# Nanobody mutations at the surface of a YdhG-like protein

The target is a YdhG-like domain-containing protein from Cohaesibacter, and the sequence used may represent just one of its domains.

Target sequence: MTQSLDKMSKDVEAAFAAFPDPARMALLTVRRWIHEIAGARSDVGAIHEEVKWGQPSFATRPKTGCPIRLGMPKDGRSAALYVPCQSKLIAQLREHYDASPPANWQFEGKRAIHFDPTKPLPETELRHAITLGLTYYSAKRD

The site spans helical stretches around target Ile37, His96, and Thr124 to Thr135, along with loops carrying Arg41, Ser100, and Ala139 to Asp142. The binder is a 113-residue nanobody.

Starting binder sequence: QVQLVESGGGLVQPGRSLRLSCAASGYSFDFALMAWYRQAPGKQRELVASILFDGRANYADSVKGRFTISRDNGKNTVYLQMNSLKPEDTAVYYCNVNSLSYWGQGTQVTVSS

Predicted starting complex, target first:
Amino acid sequence: MTQSLDKMSKDVEAAFAAFPDPARMALLTVRRWIHEIAGARSDVGAIHEEVKWGQPSFATRPKTGCPIRLGMPKDGRSAALYVPCQSKLIAQLREHYDASPPANWQFEGKRAIHFDPTKPLPETELRHAITLGLTYYSAKRD
Amino acid sequence: QVQLVESGGGLVQPGRSLRLSCAASGYSFDFALMAWYRQAPGKQRELVASILFDGRANYADSVKGRFTISRDNGKNTVYLQMNSLKPEDTAVYYCNVNSLSYWGQGTQVTVSS
């Protein structure tokens, strides 16, 4: 019998439960997109979910992508998708988006994309960012 | 294995048009951004145009109104229609998928009287 790939460990479930709504629901939506994209692509390893620094973290096995974390900044004013600050992922996204920023989208340095969870999520743009992240090493960028 | 093959370049007179094509394999275009870059001799590679999966496009100021990017997701292909070509458009043109670090050989566009 095959278990659902959507099944959360107790630690990951608790980390999502700790976010207030509407941020919790928005971040669960982003989690669904991460799994959908990974499941639809042969160049993405299986998603391994764990908790890092109190936040849900998504890594690929084998390592086809960089880790993605979901969370909120301490000020609680947004939801966020975090990537390793040593990666070029945010710079790659800025190359396209800085001239014509998506609605409900704000970059933080080299490490995060913030969005207001009370507003419609920028689905196309977040799916683009997730895809870039999950294929980061399988499609290495200079 | 990702492969990008650009085609459609050539030598043309100012004011004429060219249509570039890029076929990609080994990487699904689903939710990917597609782009055209160009590199003139002695200059850095620069973004010319990009297009999201839903069809929204962005253009460098120097080509707005003259160039049109489009994509055929069913064929994993992206196009660049270049109208009203100028000598300063002379460059090797490269396509790119989802900001990947892989680049093909490019296609030369030369605009000269």
């Amino acid at each position: 019998m095959t278990q659902s790939l959507d099944k959360m460990s107790k630690d990951v479930e608790a980390a999502f439960a700790a976010f207030p709504d509407p941020a919790r629901m928005a971040l669960l939506t982003v989690r669904r997109w991460i799994h959908e994209i990974a499941g639809a692509r042969s160049d993405v390893g299986a998603i391994h979910e764990e908790v890092k620094w109190g936040q849900p973290s998504f890594a690929t096995r084998p390592k086809t992508g960089c880790p993605i974390r979901l969370g909120m900044p301490k000020d609680g004013r947004s939801a966020a998708l975090y990537v390793p600050c040593q990666s070029k992922l945010i710079a790659q996204l800025r190359e396209h988006y800085d001239a014509s920023p998506p609605a409900n989208w704000q970059f933080e340095g080299k490490r995060a994309i913030h969005f207001d969870p009370t507003k419609p999520l920028p689905e196309t743009e977040l799916r683009h960012a997730i895809t870039l992240g999950l294929t980061y090493y399988s499609a290495k960028r200079d | 294995q990702v492969q990008l093959v650009e085609s459609g370049g050539g030598l043309v007179q100012p004011g004429r048009s060219l249509r570039l094509s890029c076929a990609a394999s080994g990487y699904s275009f689903d939710f990917a951004l597609m782009a055209w870059y160009r590199q003139a001799p002695g200059k850095q590679r620069e973004l010319v145009a990009s297009i999201l999966f839903d069809g929204r496009a962005n253009y460098a100021d120097s080509v707005k109104g003259r160039f049109t990017i489009s994509r055929d997701n069913g064929k994993n292909t992206v196009y660049l229609q270049m109208n009203s070509l100028k000598p300063e458009d002379t460059a090797v043109y490269y396509c790119n998928v989802n900001s990947l670090s892989y680049w093909g050989q490019g296609t030369q566009v030369t605009v000269s009287s």

Numbering is sequential along each chain and follows no antibody scheme. All structures and changes in binding are computed, not measured. Each design is compared with its parent, the leading design at that point.

## Tyr27Gln and Asn96Leu

The binder carrying Tyr27Gln and Asn96Leu is predicted to fall far short of the parent. In the parent, CDR1 Tyr27 lies against target Arg41, Thr135 and Ala139 and hydrogen-bonds to Thr135, while CDR3 Asn96 has no consistent contact. The variant cannot be placed reliably. Losing the aromatic ring may be responsible, but the two mutations are not separated.

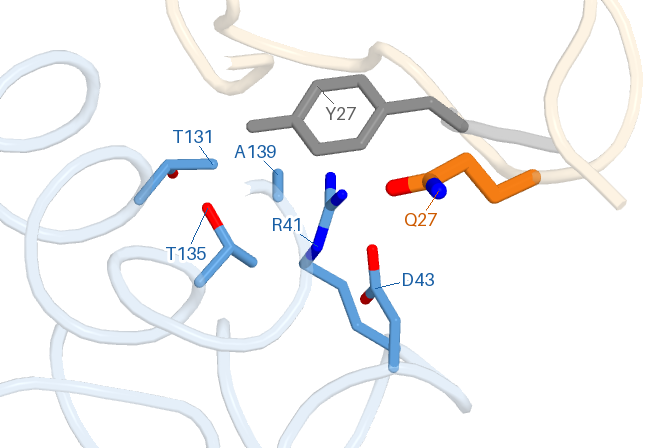
Tyr27Gln laid onto the parent's pose near target Arg41, Thr135 and Ala139, with the old side chain gray, the new one orange and target residues blue. Each close-up shows one of several predicted models, with close polar atoms joined by dashes; a bond that most other predictions lack is treated as absent in the text.

## Tyr27Thr and Ser101Asp

Tyr27Thr with Ser101Asp probably leaves the binder holding the target less tightly, and its pose is uncertain. Threonine is much smaller than the ring it replaces. CDR3 Ser101 hydrogen-bonds to the backbone of target Lys140, Arg141 and Asp142, where an aspartate could be repelled by Asp142. The parent is retained.

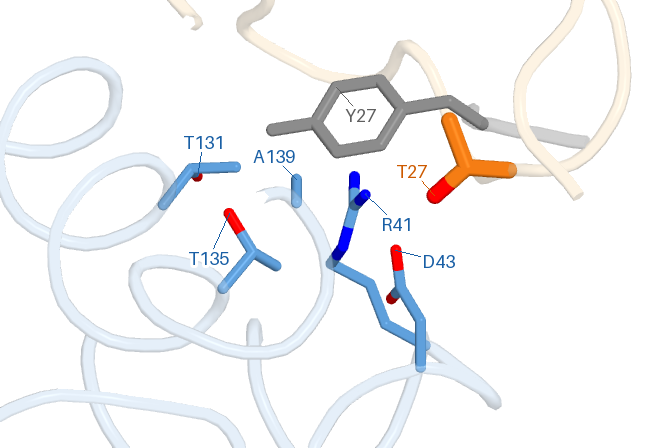
Tyr27Thr laid onto the parent's pose near target Arg41, Thr135 and Ala139.

## Asp54Asn and Ser99Trp

For the Asp54Asn and Ser99Trp variant, the modelled interface binds better. CDR3 Ser99 touches only target Gln92, whereas tryptophan also covers Leu93, His96, His128 and Leu132 and hydrogen-bonds to Glu95. In CDR2, Asn54 keeps the contact with target Thr124 and adds a hydrogen bond to Glu125, which would tend to repel aspartate.

Either mutation could supply the gain, which comes despite binder Tyr27 losing its hold on Thr135. Both are carried forward.

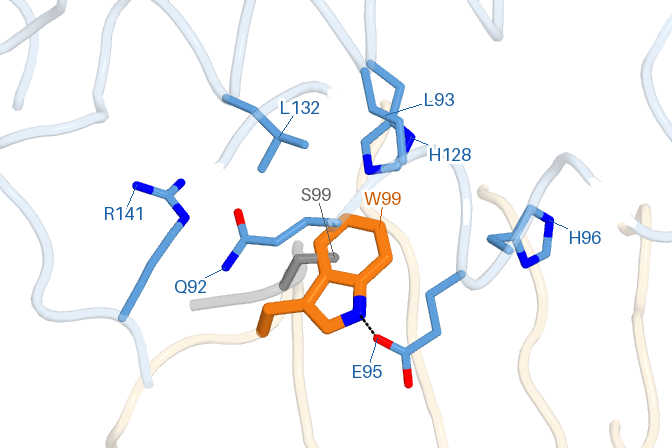
Ser99Trp among target Gln92, Leu93, Glu95, His96, His128 and Leu132.

## Ser28Thr

With Ser28Thr, the binder is predicted to outperform the parent. CDR1 residue 28 keeps its backbone hydrogen bond to target Arg41 and now also rests against that residue. The added methyl group plausibly supplies the extra surface. This design becomes the parent.

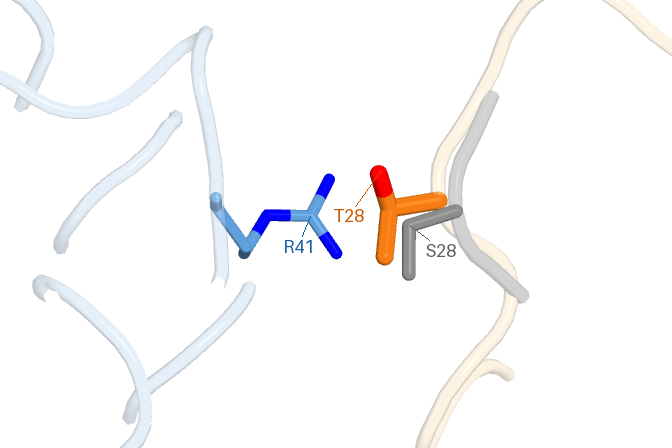
Ser28Thr beside target Arg41.

## Thr28Asn and Ala32Val

Thr28Asn and Ala32Val together probably tighten binding. Asn28 engages target Arg41 as threonine does, and CDR1 residue 32 only grazes target His128 before and after, so the local contacts do not explain the gain.

Elsewhere, binder Arg56 trades a backbone hydrogen bond with target Pro101 for a salt bridge with Glu125, and binder Asn58 engages Glu95 and His96. Both mutations are kept.

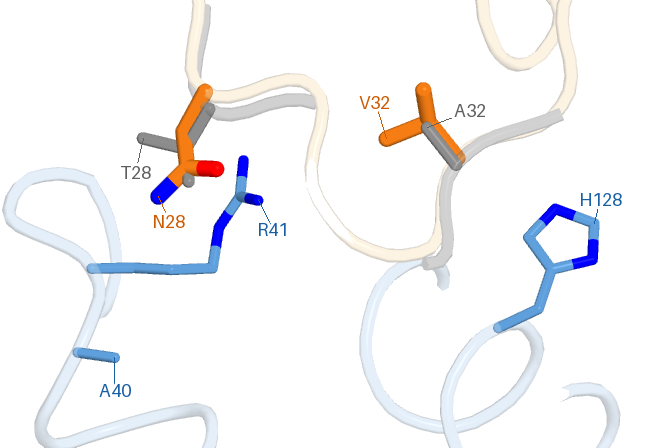
Thr28Asn and Ala32Val with target Ala40, Arg41 and His128.

## Ser50Trp and Asn98Asp

The Ser50Trp and Asn98Asp variant forms an interface computed to bind better. At CDR2 position 50, a hydrogen bond to target His96 gives way to an indole ring lying against His96, Tyr97 and Ser100, a partly aromatic surface suited to a broad side chain.

CDR3 Asp98 preserves asparagine's hydrogen bond to target His128, contact with Leu132 and backbone hydrogen bond to Arg141. Its charge may complement that arginine, although no salt bridge appears. The pair is carried forward, with neither contribution isolated.

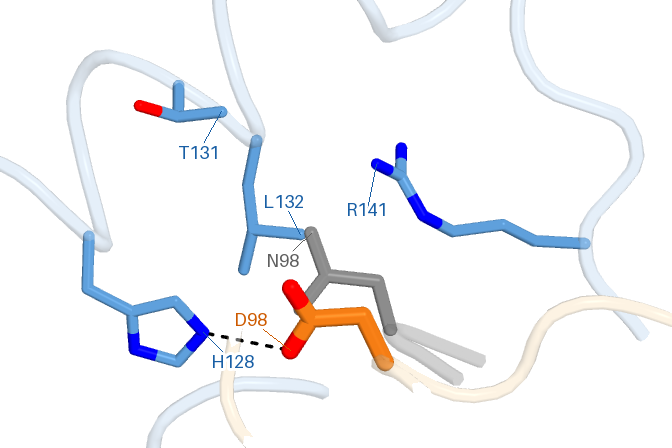
Asn98Asp with target His128, Thr131, Leu132 and Arg141.

## Leu52Lys and Arg56Glu

A binder bearing Leu52Lys and Arg56Glu is predicted to underperform the parent by a wide margin. In the parent's CDR2, Leu52 nestles against target Tyr97, Thr124 and Glu125, while Arg56 hydrogen-bonds to Ser100 and forms a salt bridge with Glu125.

No dependable pose emerges for the variant. Burying lysine and placing glutamate beside Glu125 could both be costly, and the pair is dropped.

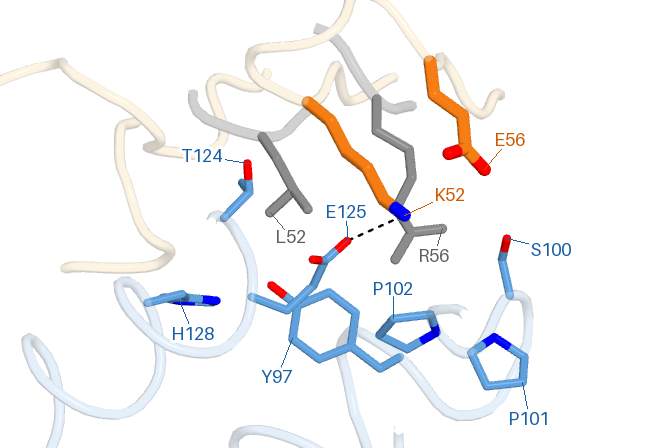
Leu52Lys and Arg56Glu with target Tyr97, Ser100, Thr124 and Glu125.

## Leu52Ile and Leu100Phe

Leu52Ile with Leu100Phe is likely to weaken binding greatly, and the binding mode is unresolved. Isoleucine remains hydrophobic but branches nearer the backbone, which may fit poorly against target Tyr97, Thr124 and Glu125. CDR3 Leu100 only skims target Ala139 to Asp142, and phenylalanine could crowd that loop. Neither mutation is kept.

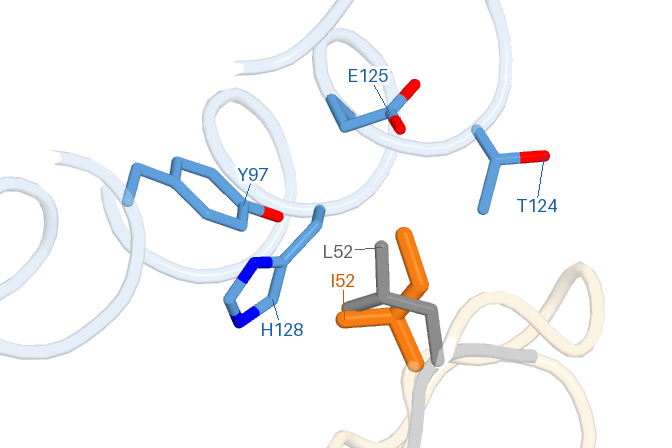
Leu52Ile laid onto the parent's pose near target Tyr97, Thr124, Glu125 and His128.

## Asn28Thr and Trp99Ile

For the Asn28Thr and Trp99Ile variant, predicted binding is about the same. Residue 28 retains its contacts with target Arg41. Ile99 keeps target Leu132 and reaches Thr135, but gives up tryptophan's contacts with Gln92, Glu95 and His96, including the Glu95 hydrogen bond, and its backbone bond to Asp142.

Binder Tyr27 gains a hydrogen bond to target Asp43, which may compensate. Tryptophan thus appears replaceable in this combination, but the parent stays.

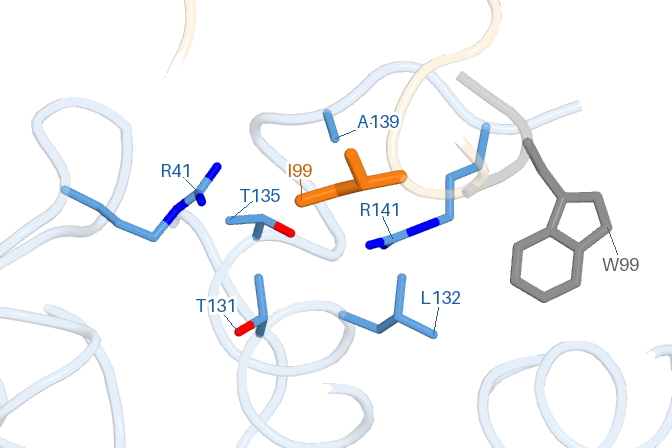
Trp99Ile, with the parent laid onto the new pose, near target Leu132, Thr135 and Arg141.

## Tyr27Asp and Phe31Ile

Carrying Tyr27Asp and Phe31Ile, the binder is expected to trail the parent badly. Tyr27 now only brushes the target around Arg41, Asp43 and Thr135, while CDR1 Phe31 lies against target Ile37 and Arg127. The variant has no credible pose. Removing both rings may cost contact surface or alter the loop's shape, and the pair is discarded.

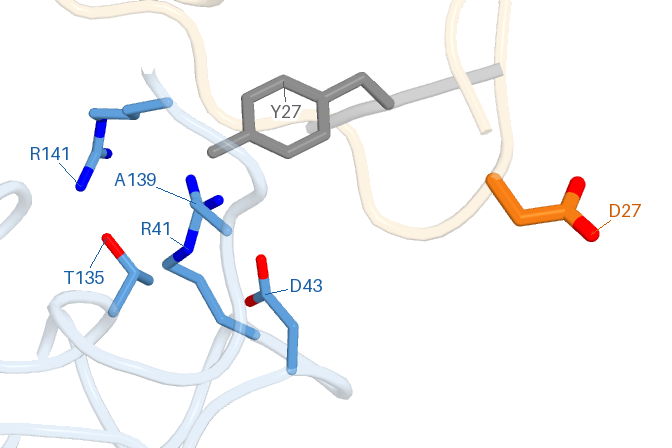
Tyr27Asp laid onto the parent's pose near target Arg41, Asp43 and Thr135.

## Arg56Glu and Asp98Asn

Arg56Glu and Asp98Asn probably leave the binder far weaker, with no reliable placement on the target. Asparagine at 98 makes the same contacts as aspartate in earlier designs. Suspicion therefore falls on Arg56Glu, which replaces the salt bridge to target Glu125 with like charges, although it is not tested alone. The parent is unchanged.

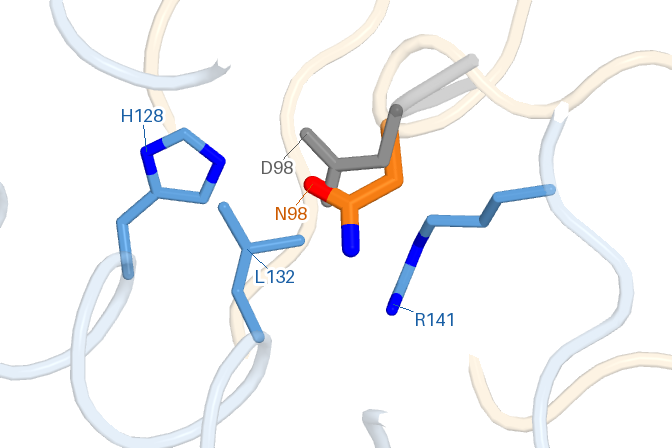
Asp98Asn laid onto the parent's pose near target His128, Leu132 and Arg141.

## Leu33Phe and Phe53Val

The interface of the Leu33Phe and Phe53Val variant is predicted to bind much worse, and its geometry is uncertain. CDR1 Leu33 sits against target His96 and His128, where a rigid phenyl ring may not fit. CDR2 Phe53 has only marginal contact with target Thr124 but could support its own loop. Neither mutation is adopted.

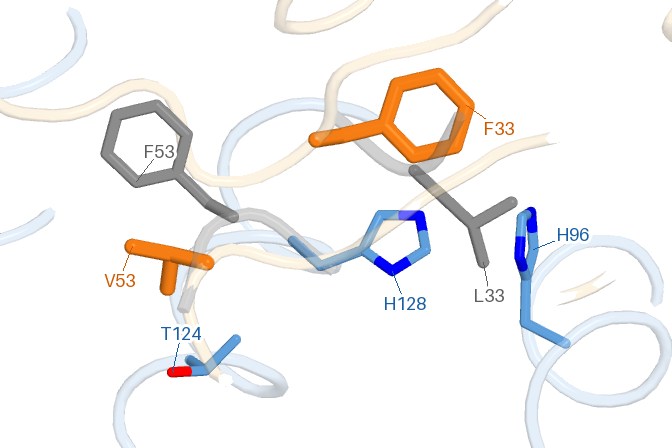
Leu33Phe and Phe53Val with target His96, Thr124 and His128.

## Asn58Leu

The binder with Asn58Leu is modelled as far inferior to the parent. CDR2 Asn58 rests on target Ser100, whereas leucine makes only glancing contact with Ser100 and His96. Binder Trp50 also loses Ser100, and binder Trp99 loses Glu95 while gaining Ala139 and Arg141. The amide may help seat its neighbours at this polar edge, and asparagine is retained.

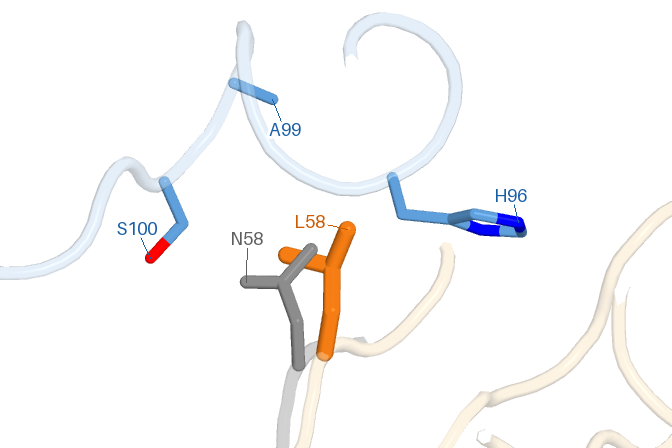
Asn58Leu near target His96, Ala99 and Ser100.

## Trp50Asn and Asn58Ser

Trp50Asn with Asn58Ser probably loosens binding considerably. Asn50 touches and hydrogen-bonds to target His96 but loses Tyr97 and Ser100, and Ser58 scarcely reaches the target. Binder Trp99 also loses His96. The smaller side chains seem to leave this patch poorly covered, although their effects cannot be separated. Both are set aside.

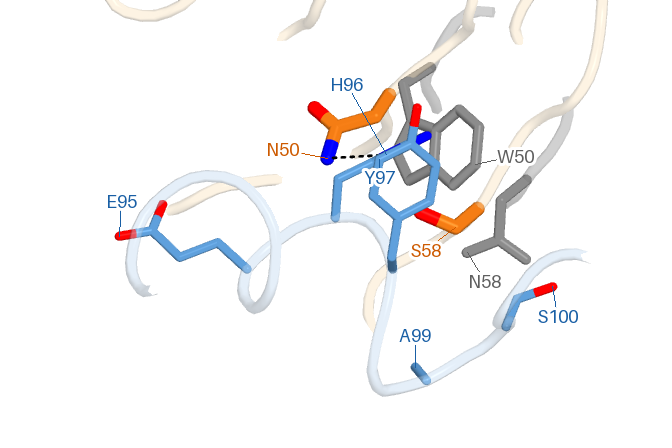
Trp50Asn and Asn58Ser with target His96, Tyr97 and Ser100.

## Tyr27Glu

For the Tyr27Glu variant, computed binding is far worse, and no trustworthy pose is found. The parent's light contacts at this position do not explain so large a loss. Nearby target Asp43 could repel glutamate, but designs with neutral glutamine or threonine here also lose ground, albeit alongside other mutations. A role for the ring in shaping CDR1 would fit every case. Tyrosine stays.

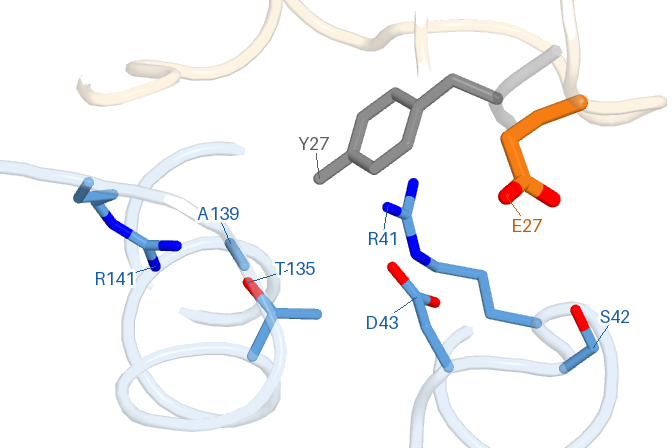
Tyr27Glu near target Arg41, Asp43, Thr135 and Arg141.

## Asp30Pro and Leu52Ile

With Asp30Pro and Leu52Ile, the binder is predicted to lag far behind the parent and cannot be positioned with confidence. CDR1 Asp30 is only loosely associated with target Arg41 and Thr131, but proline could distort the loop. The repeated loss with Leu52Ile suggests that leucine's shape matters against target Tyr97, without isolating it. The parent is kept.

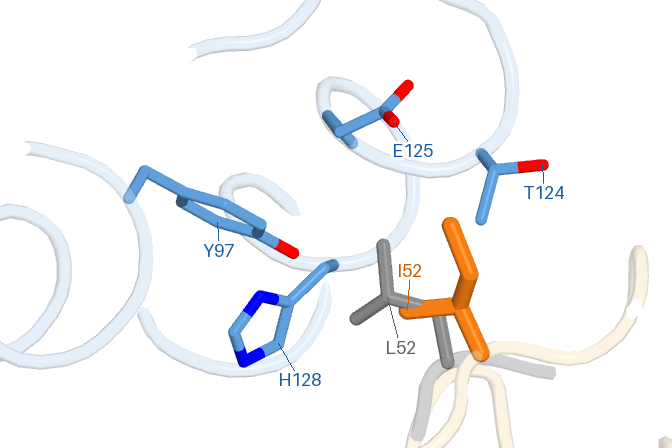
Leu52Ile with target Tyr97, Thr124, Glu125 and His128.

## Trp99Pro

Trp99Pro probably makes the binder hold the target less tightly. Proline retains only target Leu132, losing Gln92, Glu95, His96 and the backbone bond to Asp142, and binder Phe31 parts from target Ile37. The isoleucine design tolerates similar losses, so proline's backbone constraint or shorter reach may be the difference. Tryptophan remains.

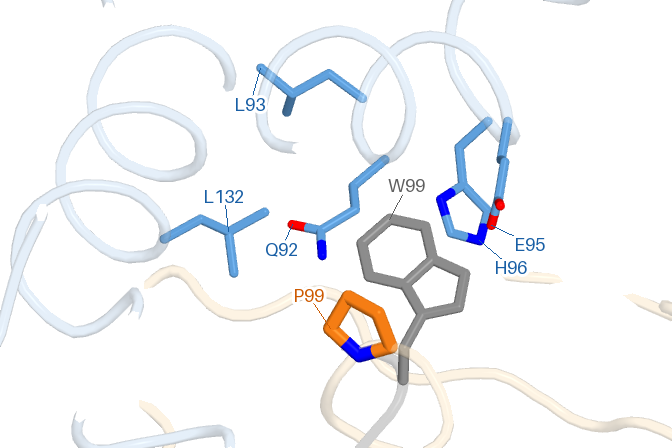
Trp99Pro near target Gln92, Glu95, His96 and Leu132.

## Asn54Ser

The Asn54Ser interface is predicted to bind much worse, with no well-defined pose. The parent's Asn54 lies against target Thr124 and hydrogen-bonds to it. Serine may be too short for a contact that both asparagine and the original aspartate reach. The mutation is not kept.

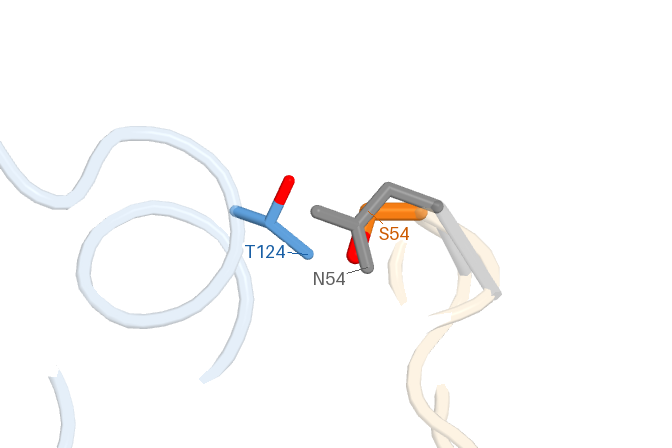
Asn54Ser laid onto the parent's pose beside target Thr124.

## The final design

The best design overall is the one formed by adding Ser50Trp and Asn98Asp. It differs from the start by Ser28Asn, Ala32Val, Ser50Trp, Asp54Asn, Asn98Asp and Ser99Trp. It is predicted to bind far better than the starting nanobody, with a confidently modelled interface.

Final binder sequence: QVQLVESGGGLVQPGRSLRLSCAASGYNFDFVLMAWYRQAPGKQRELVAWILFNGRANYADSVKGRFTISRDNGKNTVYLQMNSLKPEDTAVYYCNVDWLSYWGQGTQVTVSS

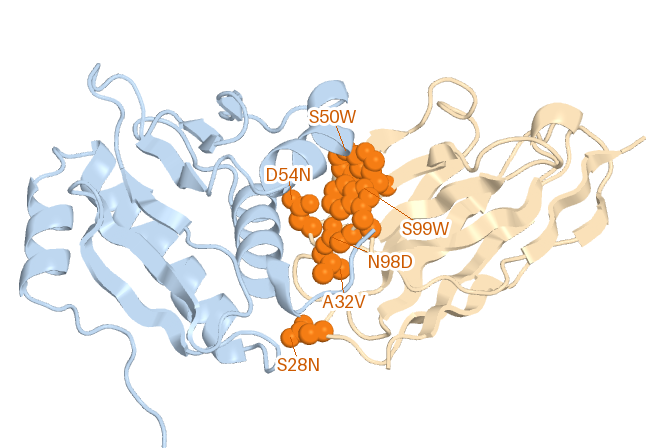
The final complex, with the target pale blue, the binder pale orange and side chains that differ from the start as orange spheres.

## What the predictions favor at this site

The predictions favor broad hydrophobic coverage around target His96, Tyr97, His128 and Leu132, supplied by binder Leu33, Trp50, Leu52 and Trp99. Isoleucine can stand in at 99, at least alongside Thr28. Binder Phe31 covers target Ile37 and Arg127.

Around this core, they favor polar side chains of sufficient reach: binder Asn54 at target Thr124, Arg56 at Glu125 and Ser100, Asn58 at Ser100, and Asp98 at His128. Asparagine or threonine at binder position 28 meets target Arg41, while binder Ser101 and Tyr102 engage Lys140. Binder Tyr27 is worth preserving despite its light contact.

The clearest substitutions to avoid, each predicted to weaken binding on its own, are glutamate at 27, serine at 54, leucine at 58 and proline at 99. Glutamate at 56, lysine or isoleucine at 52, phenylalanine at 33 and loss of the rings at 31 or 50 are also disfavored, though that evidence comes only from paired mutations.